The target is a VRR-NUC domain-containing protein from Pyramidobacter, possibly a single domain of it. The binder is a nanobody.

Target sequence: MLEKDLEKYFNAAAERKGYMSLKFVSPAWRGVPDRIVFGAGRCYLVEFKNGLEGRLSKLQEFMFWRFKIRGFPVTVLRTKEEVDLFVDGLSSVRLSASGDRVDP

Starting nanobody: QVQLVESGGGLVQAGGSLRLSCAASGFTISDYNVYWYRQAPGKEREWVAAINLNGDVTRYADSVKGRFTISRDNAKNTVYLQMNSLKPEDTAVYYCNVREGFAAGKYEDYWGQGTQVTVSA

The predicted pose of the binder on its target:
């Protein structure tokens, strides 16, 4: 029986709305958020932390500020309730069987 | 400088109503998601309700659905929790919380001091 984690739960919820969630990796830059998420003409940066007491490192705080001042605030999600609130606020994106975008 | 202050708690009989307020100062609350939590003696803090920054999405714990309503008044920089049909099980300290407060480039949780709600049988 696989243990659920918040990131896996988020990815499934985002995918059901037609969003593409990709692991964000920057070999030259430390402290980037966990995921970059695309859909409905928008790009979201998302970081996961465990539970209410989860904190960002100082490196992450600085890096996330660098994204924020460029217009890309990082969303930090710590609980299932936070994920559900965030995903419920996303506009749905429907794709055809061929992967072409369709209106919802 | 960033501060959340809860108010509106008190003693009420079962079936009664209370409206809690969460007033923000030092930042614009309409830029953030807002959560209500509660903690009863000897129990872990539990989530109650949430409202997104636009106010168009709200969510509730199953135990309070249909009885509690979260709302925001951005002109007053305040979020509310209307609590109807109160039960003794609702007795707790209620906290409001802002998760995405990046004031001064810091990612910190901001919590109010809490307001006591006591529901007598």
């Amino acid at each position: 029986m696989l243990e659920k984690d918040l990131e896996k739960y988020f990815n499934a919820a985002a995918e059901r709305k037609g969003y593409m969630s990709l692991k964000f990796v920057s070999p030259a830059w430390r402290g980037v958020p966990d995921r970059i998420v695309f859909g409905a003409g928008r790009c979201y940066l998302v970081e996961f932390k465990n539970g209410l007491e989860g904190r960002l490192s100082k490196l992450q705080e600085f890096m996330f500020w660098r994204f924020k001042i460029r217009g890309f605030p990082v969303t930090v999600l710590r609980t299932k309730e936070e994920v559900d609130l965030f995903v419920d606020g996303l506009s749905s994106v429907r794709l055809s069987a061929s992967g072409d975008r369709v209106d919802p | 400088q960033v501060q959340l202050v809860e108010s509106g708690g008190g003693l009420v009989q079962a079936g009664g109503s209370l409206r809690l307020s969460c007033a923000a100062s030092g930042f614009t609350i309409s830029d953030y998601n807002v959560y209500w939590y509660r903690q009863a003696p000897g129990k872990e803090r539990e989530w109650v309700a949430a409202i997104n920054l636009n106010g168009d999405v709200t969510r509730y714990a199953d135990s309070v659905k249909g009885r509690f309503t979260i709302s925001r008044d951005n002109a007053k920089n305040t979020v509310y929790l209307q609590m109807n049909s109160l039960k003794p099980e609702d007795t707790a300290v209620y906290y409001c919380n802002v998760r995405e407060g990046f004031a001064a480039g810091k990612y910190e949780d901001y919590w109010g001091q809490g307001t006591q709600v006591t529901v007598s049988a």

The site includes a target helix where hydrophobic L85 sits among acidic E81, E82, D84 and D88, with loop residues L52, L56 and R78 nearby. Each chain is numbered sequentially, not by an antibody scheme. All structures and binding changes here are computed predictions, not laboratory measurements.

## Candidate 1

Q: What does Y107G, in the binder's CDR3, do?

A: The candidate is predicted to bind more weakly, so the starting design remains the incumbent, the best so far. Tyrosine rests against target L56 and V76, whereas glycine only grazes target L56 and R78, and the pose shifts. Losing the ring probably uncovers a hydrophobic patch.

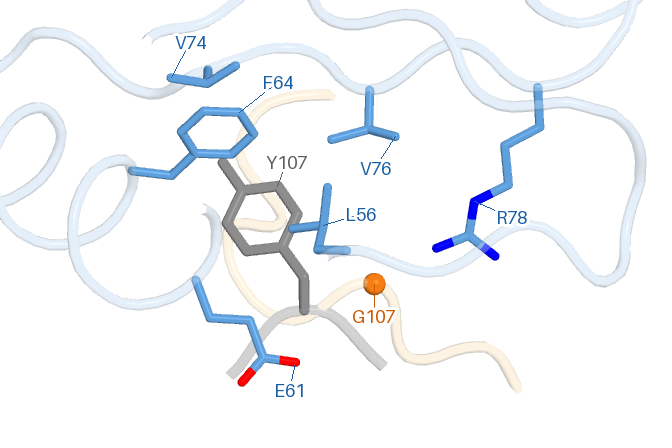
Y107G near target L56, V76 and R78, with the old side chain gray, the new orange and target residues blue. Here and below, any dashes link polar atoms that lie close in one sampled model; the discussion ignores those that don't recur across predictions.

## Candidate 2

Q: How does A50I in CDR2 fare?

A: Predicted binding is far weaker, and the swap is dropped. Alanine lies against target L85; with isoleucine, no reliable pose emerges. The branched side chain may be too bulky here.

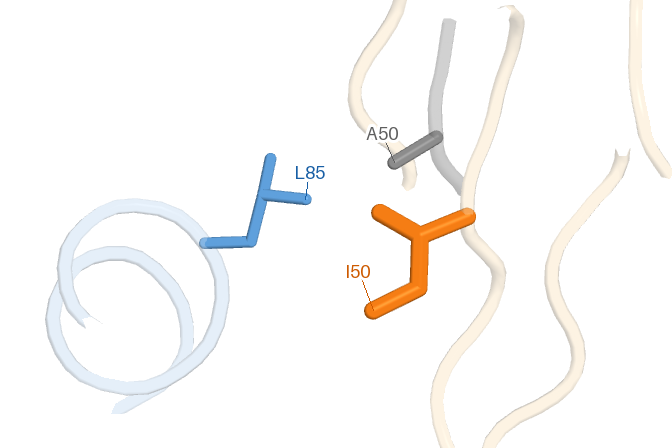
A50I beside target L85.

## Candidate 3

Q: What about V57I, also in CDR2?

A: Predicted binding is essentially unchanged, and the incumbent stays. Both side chains contact target L85 and D88, so the extra carbon seems tolerated without adding anything.

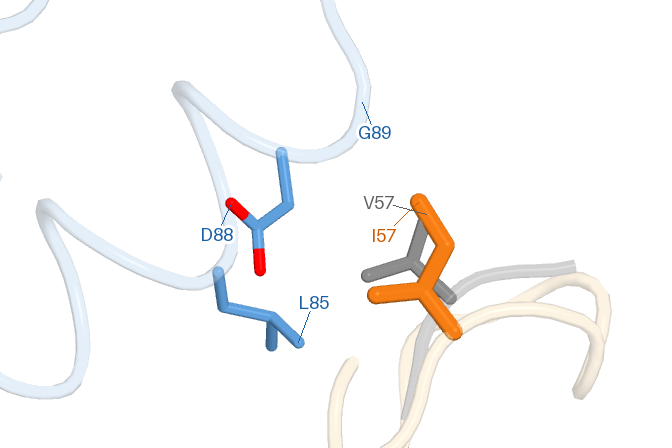
V57I with target L85, D88 and G89.

## Candidate 4

Q: What follows from G105R in CDR3?

A: It is predicted to bind about as tightly, and is not kept. Glycine skims target E61 and W65. Arginine settles against W65, but binder F102 leaves target K68, perhaps cancelling the gain.

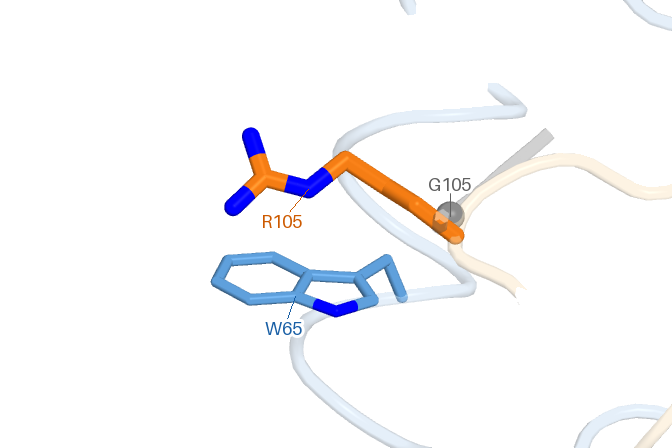
G105R beside target W65.

## Candidate 5

Q: How does R99K in CDR3 compare?

A: The lysine version is predicted to bind more weakly, so arginine stays. The salt bridge and packing with target E82 vanish, while the positive charge remains near target R78. Arginine's longer, forked side chain probably reaches the acid more easily.

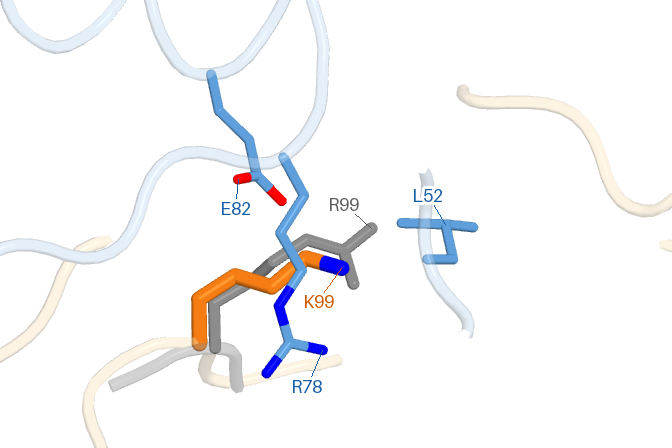
R99K with target L52, R78 and E82.

## Candidate 6

Q: What happens with A103G in CDR3?

A: This candidate is predicted to bind more tightly and becomes the incumbent. Alanine has no steady contact; glycine brushes target P73, V74 and T75, and the pose shifts. Binder Y35 now meets target E81, binder Y37 hydrogen-bonds to it, and binder R99 replaces Y37 against target L52. Binder F102 leaves target K68, and binder D109 loses its salt bridge to target R78. Glycine's small size and flexibility may let the loop reseat.

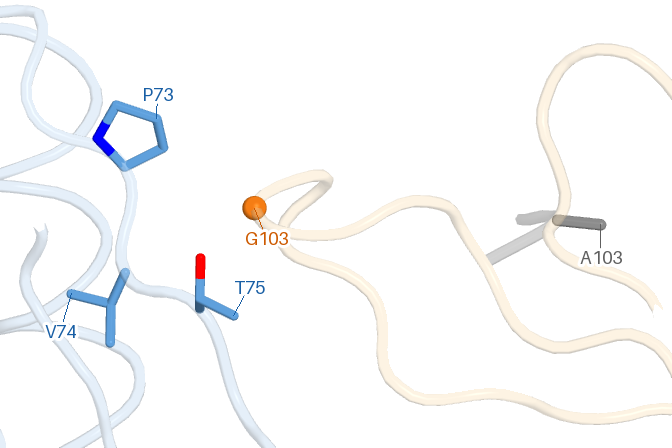
A103G near target P73, V74 and T75, with the old binder laid onto the new pose.

## Candidate 7

Q: Where does D109Y in CDR3 lead?

A: To weaker predicted binding, leaving the incumbent in place. Aspartate hardly reaches target L52, while tyrosine hydrogen-bonds to its backbone and leans on target R78. These added contacts do not explain the decline.

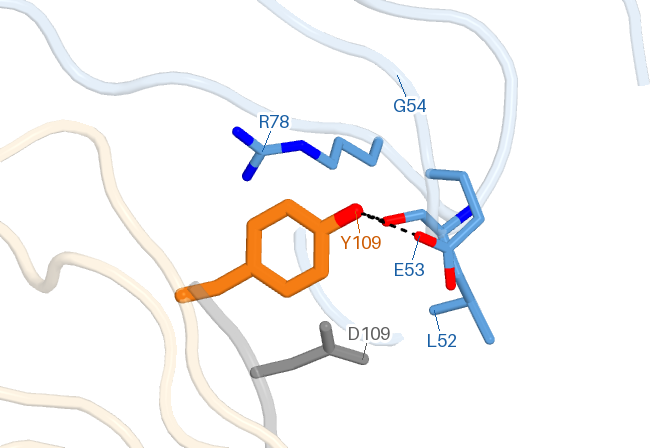
D109Y with target L52, E53, G54 and R78.

## Candidate 8

Q: What is the effect of N33M in CDR1?

A: The nanobody is predicted to bind far more weakly, and the swap is discarded. Asparagine sits against target L85, but the methionine version cannot be placed confidently. A longer side chain may not fit, however well its chemistry suits leucine.

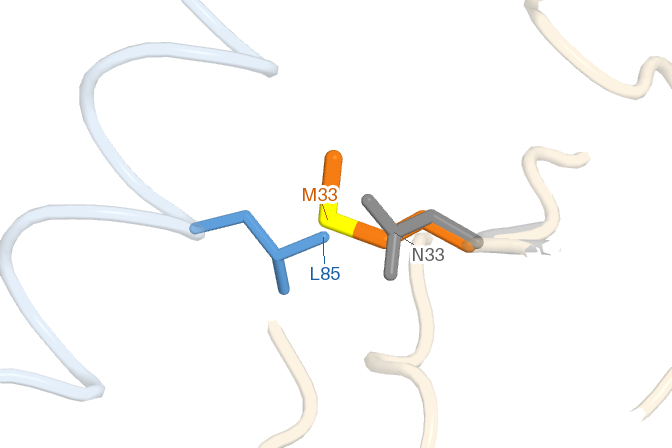
N33M near target L85, with the variant laid onto the earlier design's pose.

## Candidate 9

Q: How does G105P in CDR3 turn out?

A: Predicted binding falls sharply, so glycine stays. A light touch on target K68 gives way to proline against target W65, and the pose shifts. Binder Y35 and Y37 lose target E81, Y37 returns to target L52, binder R99 moves from L52 to target R78, and binder D109 regains its R78 salt bridge. Since arginine is tolerated here in the starting design, proline's rigid backbone is a likelier cause than size.

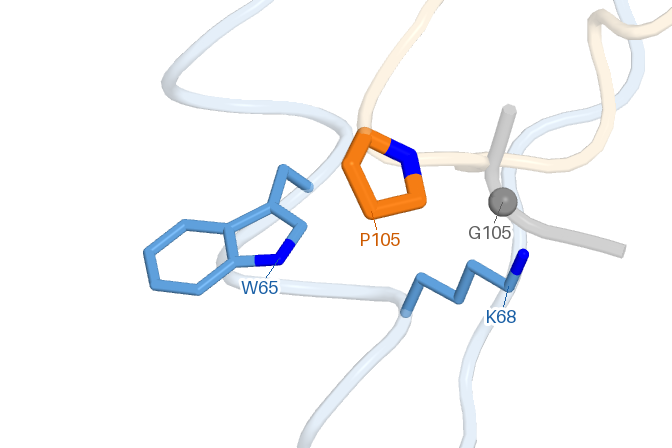
G105P near target W65 and K68, with the old binder laid onto the new pose.

## Candidate 10

Q: What does F102Y in CDR3 change?

A: The candidate is predicted to bind more weakly and is set aside. In the incumbent, phenylalanine nestles among target T75, L77, E82, L85 and F86. Tyrosine merely grazes target P73 and T75, and the shifted pose separates binder Y35 and Y37 from target E81. The largely hydrophobic pocket probably disfavors a buried hydroxyl.

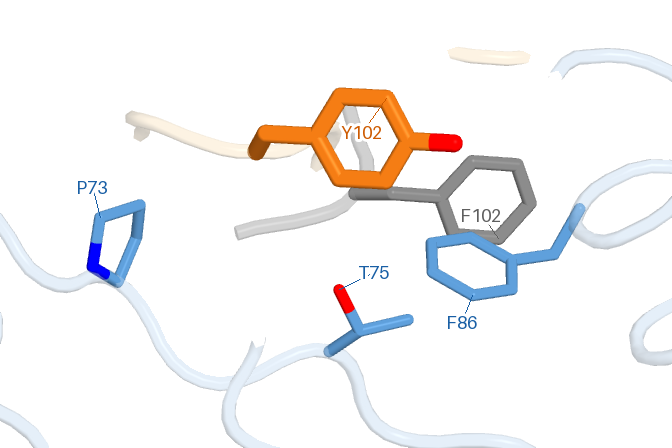
F102Y near target P73, T75 and F86, with the old binder laid onto the new pose.

## Candidate 11

Q: What comes of N54G+V57I+F102Y, spanning CDR2 and CDR3?

A: Much weaker binding is predicted, and none is kept. Binder position 54 has no steady contact either way, and position 57 retains target L85 and D88. Binder Y102 misses the pocket, lying against target K68 and P73 with a backbone hydrogen bond to K68. The pose shifts, and salt bridges from binder D109 to target R55 and R78 apparently fail to compensate. F102Y likely contributes, but the contacts do not explain the steeper fall.

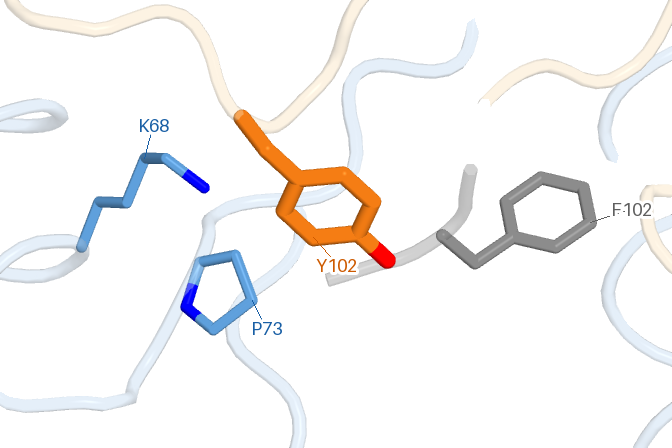
F102Y near target K68 and P73, with the old binder laid onto the new pose.

## Candidate 12

Q: And L53D+N54G+D109Y, across the same loops?

A: The combination is predicted to bind more tightly and becomes the incumbent. Binder positions 53 and 54 have no steady contacts before or after. Binder position 109 trades a faint touch on target L52 for packing and a hydrogen bond with target E53. D109Y alone weakens predicted binding, so the credit belongs to the set.

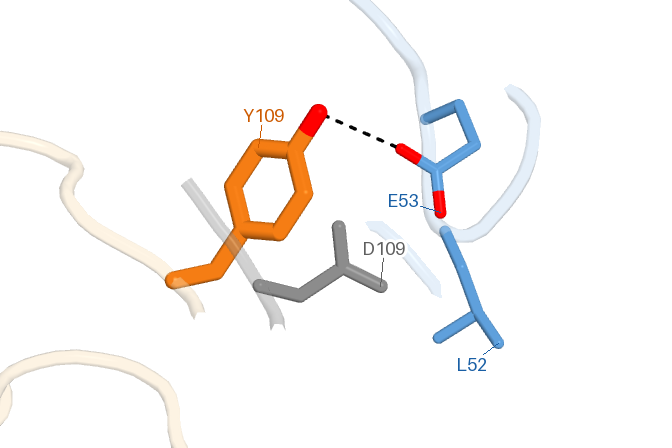
D109Y with target L52 and E53.

## Candidate 13

Q: How does V57Y+R99L+A104Q, in CDR2 and CDR3, perform?

A: It is predicted to bind far more weakly and is rejected. In the incumbent, binder V57 contacts target L85 and D88, binder R99 lies against target L52 and hydrogen-bonds to its backbone, and binder A104 makes a backbone hydrogen bond to target K68. The candidate has no dependable pose, so no single swap can be blamed.

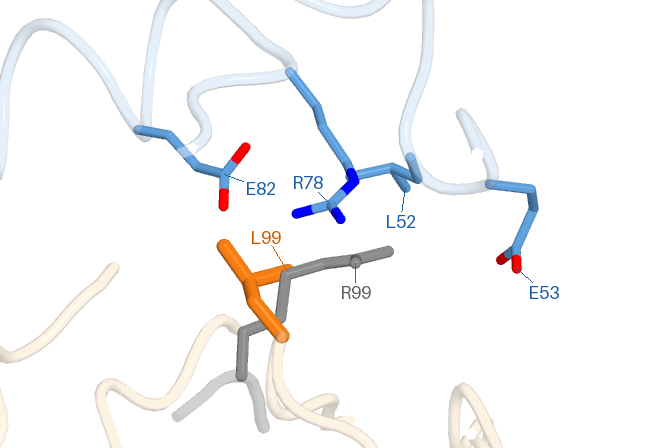
R99L near target L52, R78 and E82, with the variant laid onto the earlier design's pose.

## Candidate 14

Q: What does R99L do alone?

A: Predicted binding is again far weaker, and the incumbent holds. Leucine meets target V76 and R78, giving up arginine's hydrogen bond to target L52. In the shifted pose, binder N97 and Y109 gain contact with R78, but binder Y35 and Y37 lose target E81, and binder F102 loses target T75. Arginine's reach and hydrogen bonding seem to outweigh any repulsion from R78.

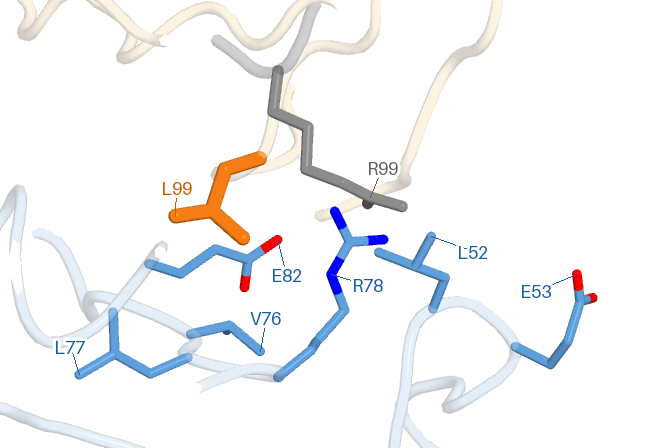
R99L with target L52, V76, R78 and E82.

## Candidate 15

Q: What results from E108K in CDR3?

A: Tighter binding is predicted, making this the incumbent. Neither side chain steadily touches the target, so contacts offer no explanation. Reversing the charge may suit the acidic site from a distance.

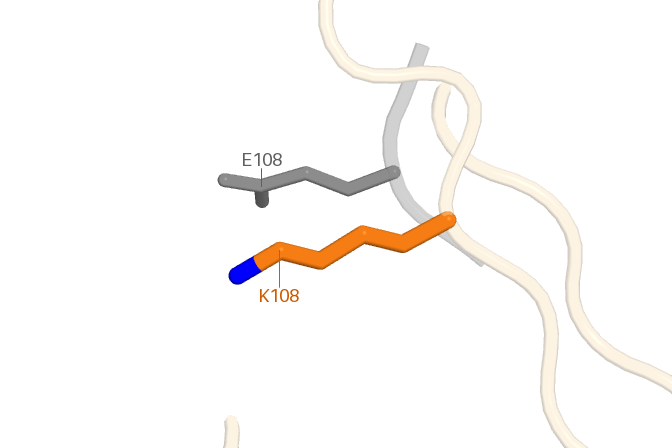
E108K, with no target residue close enough to draw.

## Candidate 16

Q: How does N33L in CDR1 fare?

A: The candidate is predicted to bind far more weakly, so asparagine stays. Leucine still contacts target L85, but binder Y37 moves from target E81 to L52, binder R99 switches its hydrogen bond from target T79 to the L52 backbone, and binder Y109 gains contact with target E53. Together with N33M, this suggests that the position favors a compact polar residue.

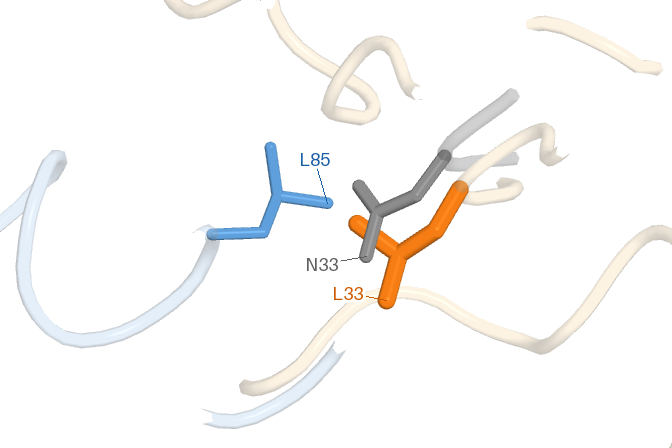
N33L beside target L85.

## What the predictions favor

The best design is candidate 15, carrying L53D+N54G+A103G+E108K+D109Y. It has a confidently modelled interface and is predicted to bind far more tightly than the start.

Final sequence: QVQLVESGGGLVQAGGSLRLSCAASGFTISDYNVYWYRQAPGKEREWVAAINDGGDVTRYADSVKGRFTISRDNAKNTVYLQMNSLKPEDTAVYYCNVREGFGAGKYKYYWGQGTQVTVSA

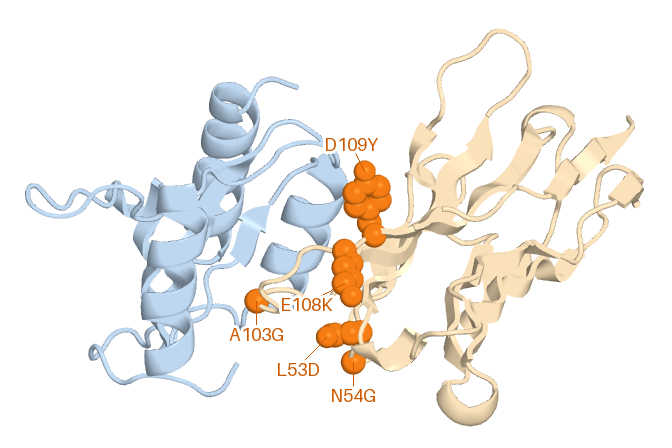
The final complex, with the target pale blue, the binder pale orange and side chains that differ from the start as orange spheres.

The predictions favor surrounding target L85 with compact binder residues N33, A50, N52 and V57, alongside Y35; isoleucine also fits at 57. The helix's acids call for hydrogen-bond donors and positive charge: framework Y37 bonds to target E81, binder R59 pairs with target D84 and D88, and binder R99 with target E81 and E82.

Aromatic rings cover the hydrophobic patches, with binder F102 against target L77, L85 and F86, binder Y107 against target L56, and binder Y109 and W111 against target L52. Glycine is favored at binder position 103 and lysine at 108, while D109Y helps only as part of L53D+N54G+D109Y among these candidates.

On the binder, the predictions argue against larger hydrophobic residues at 33 or 50, lysine or leucine at 99, a hydroxyl on the ring at 102, proline at 105, and removing the ring at 107.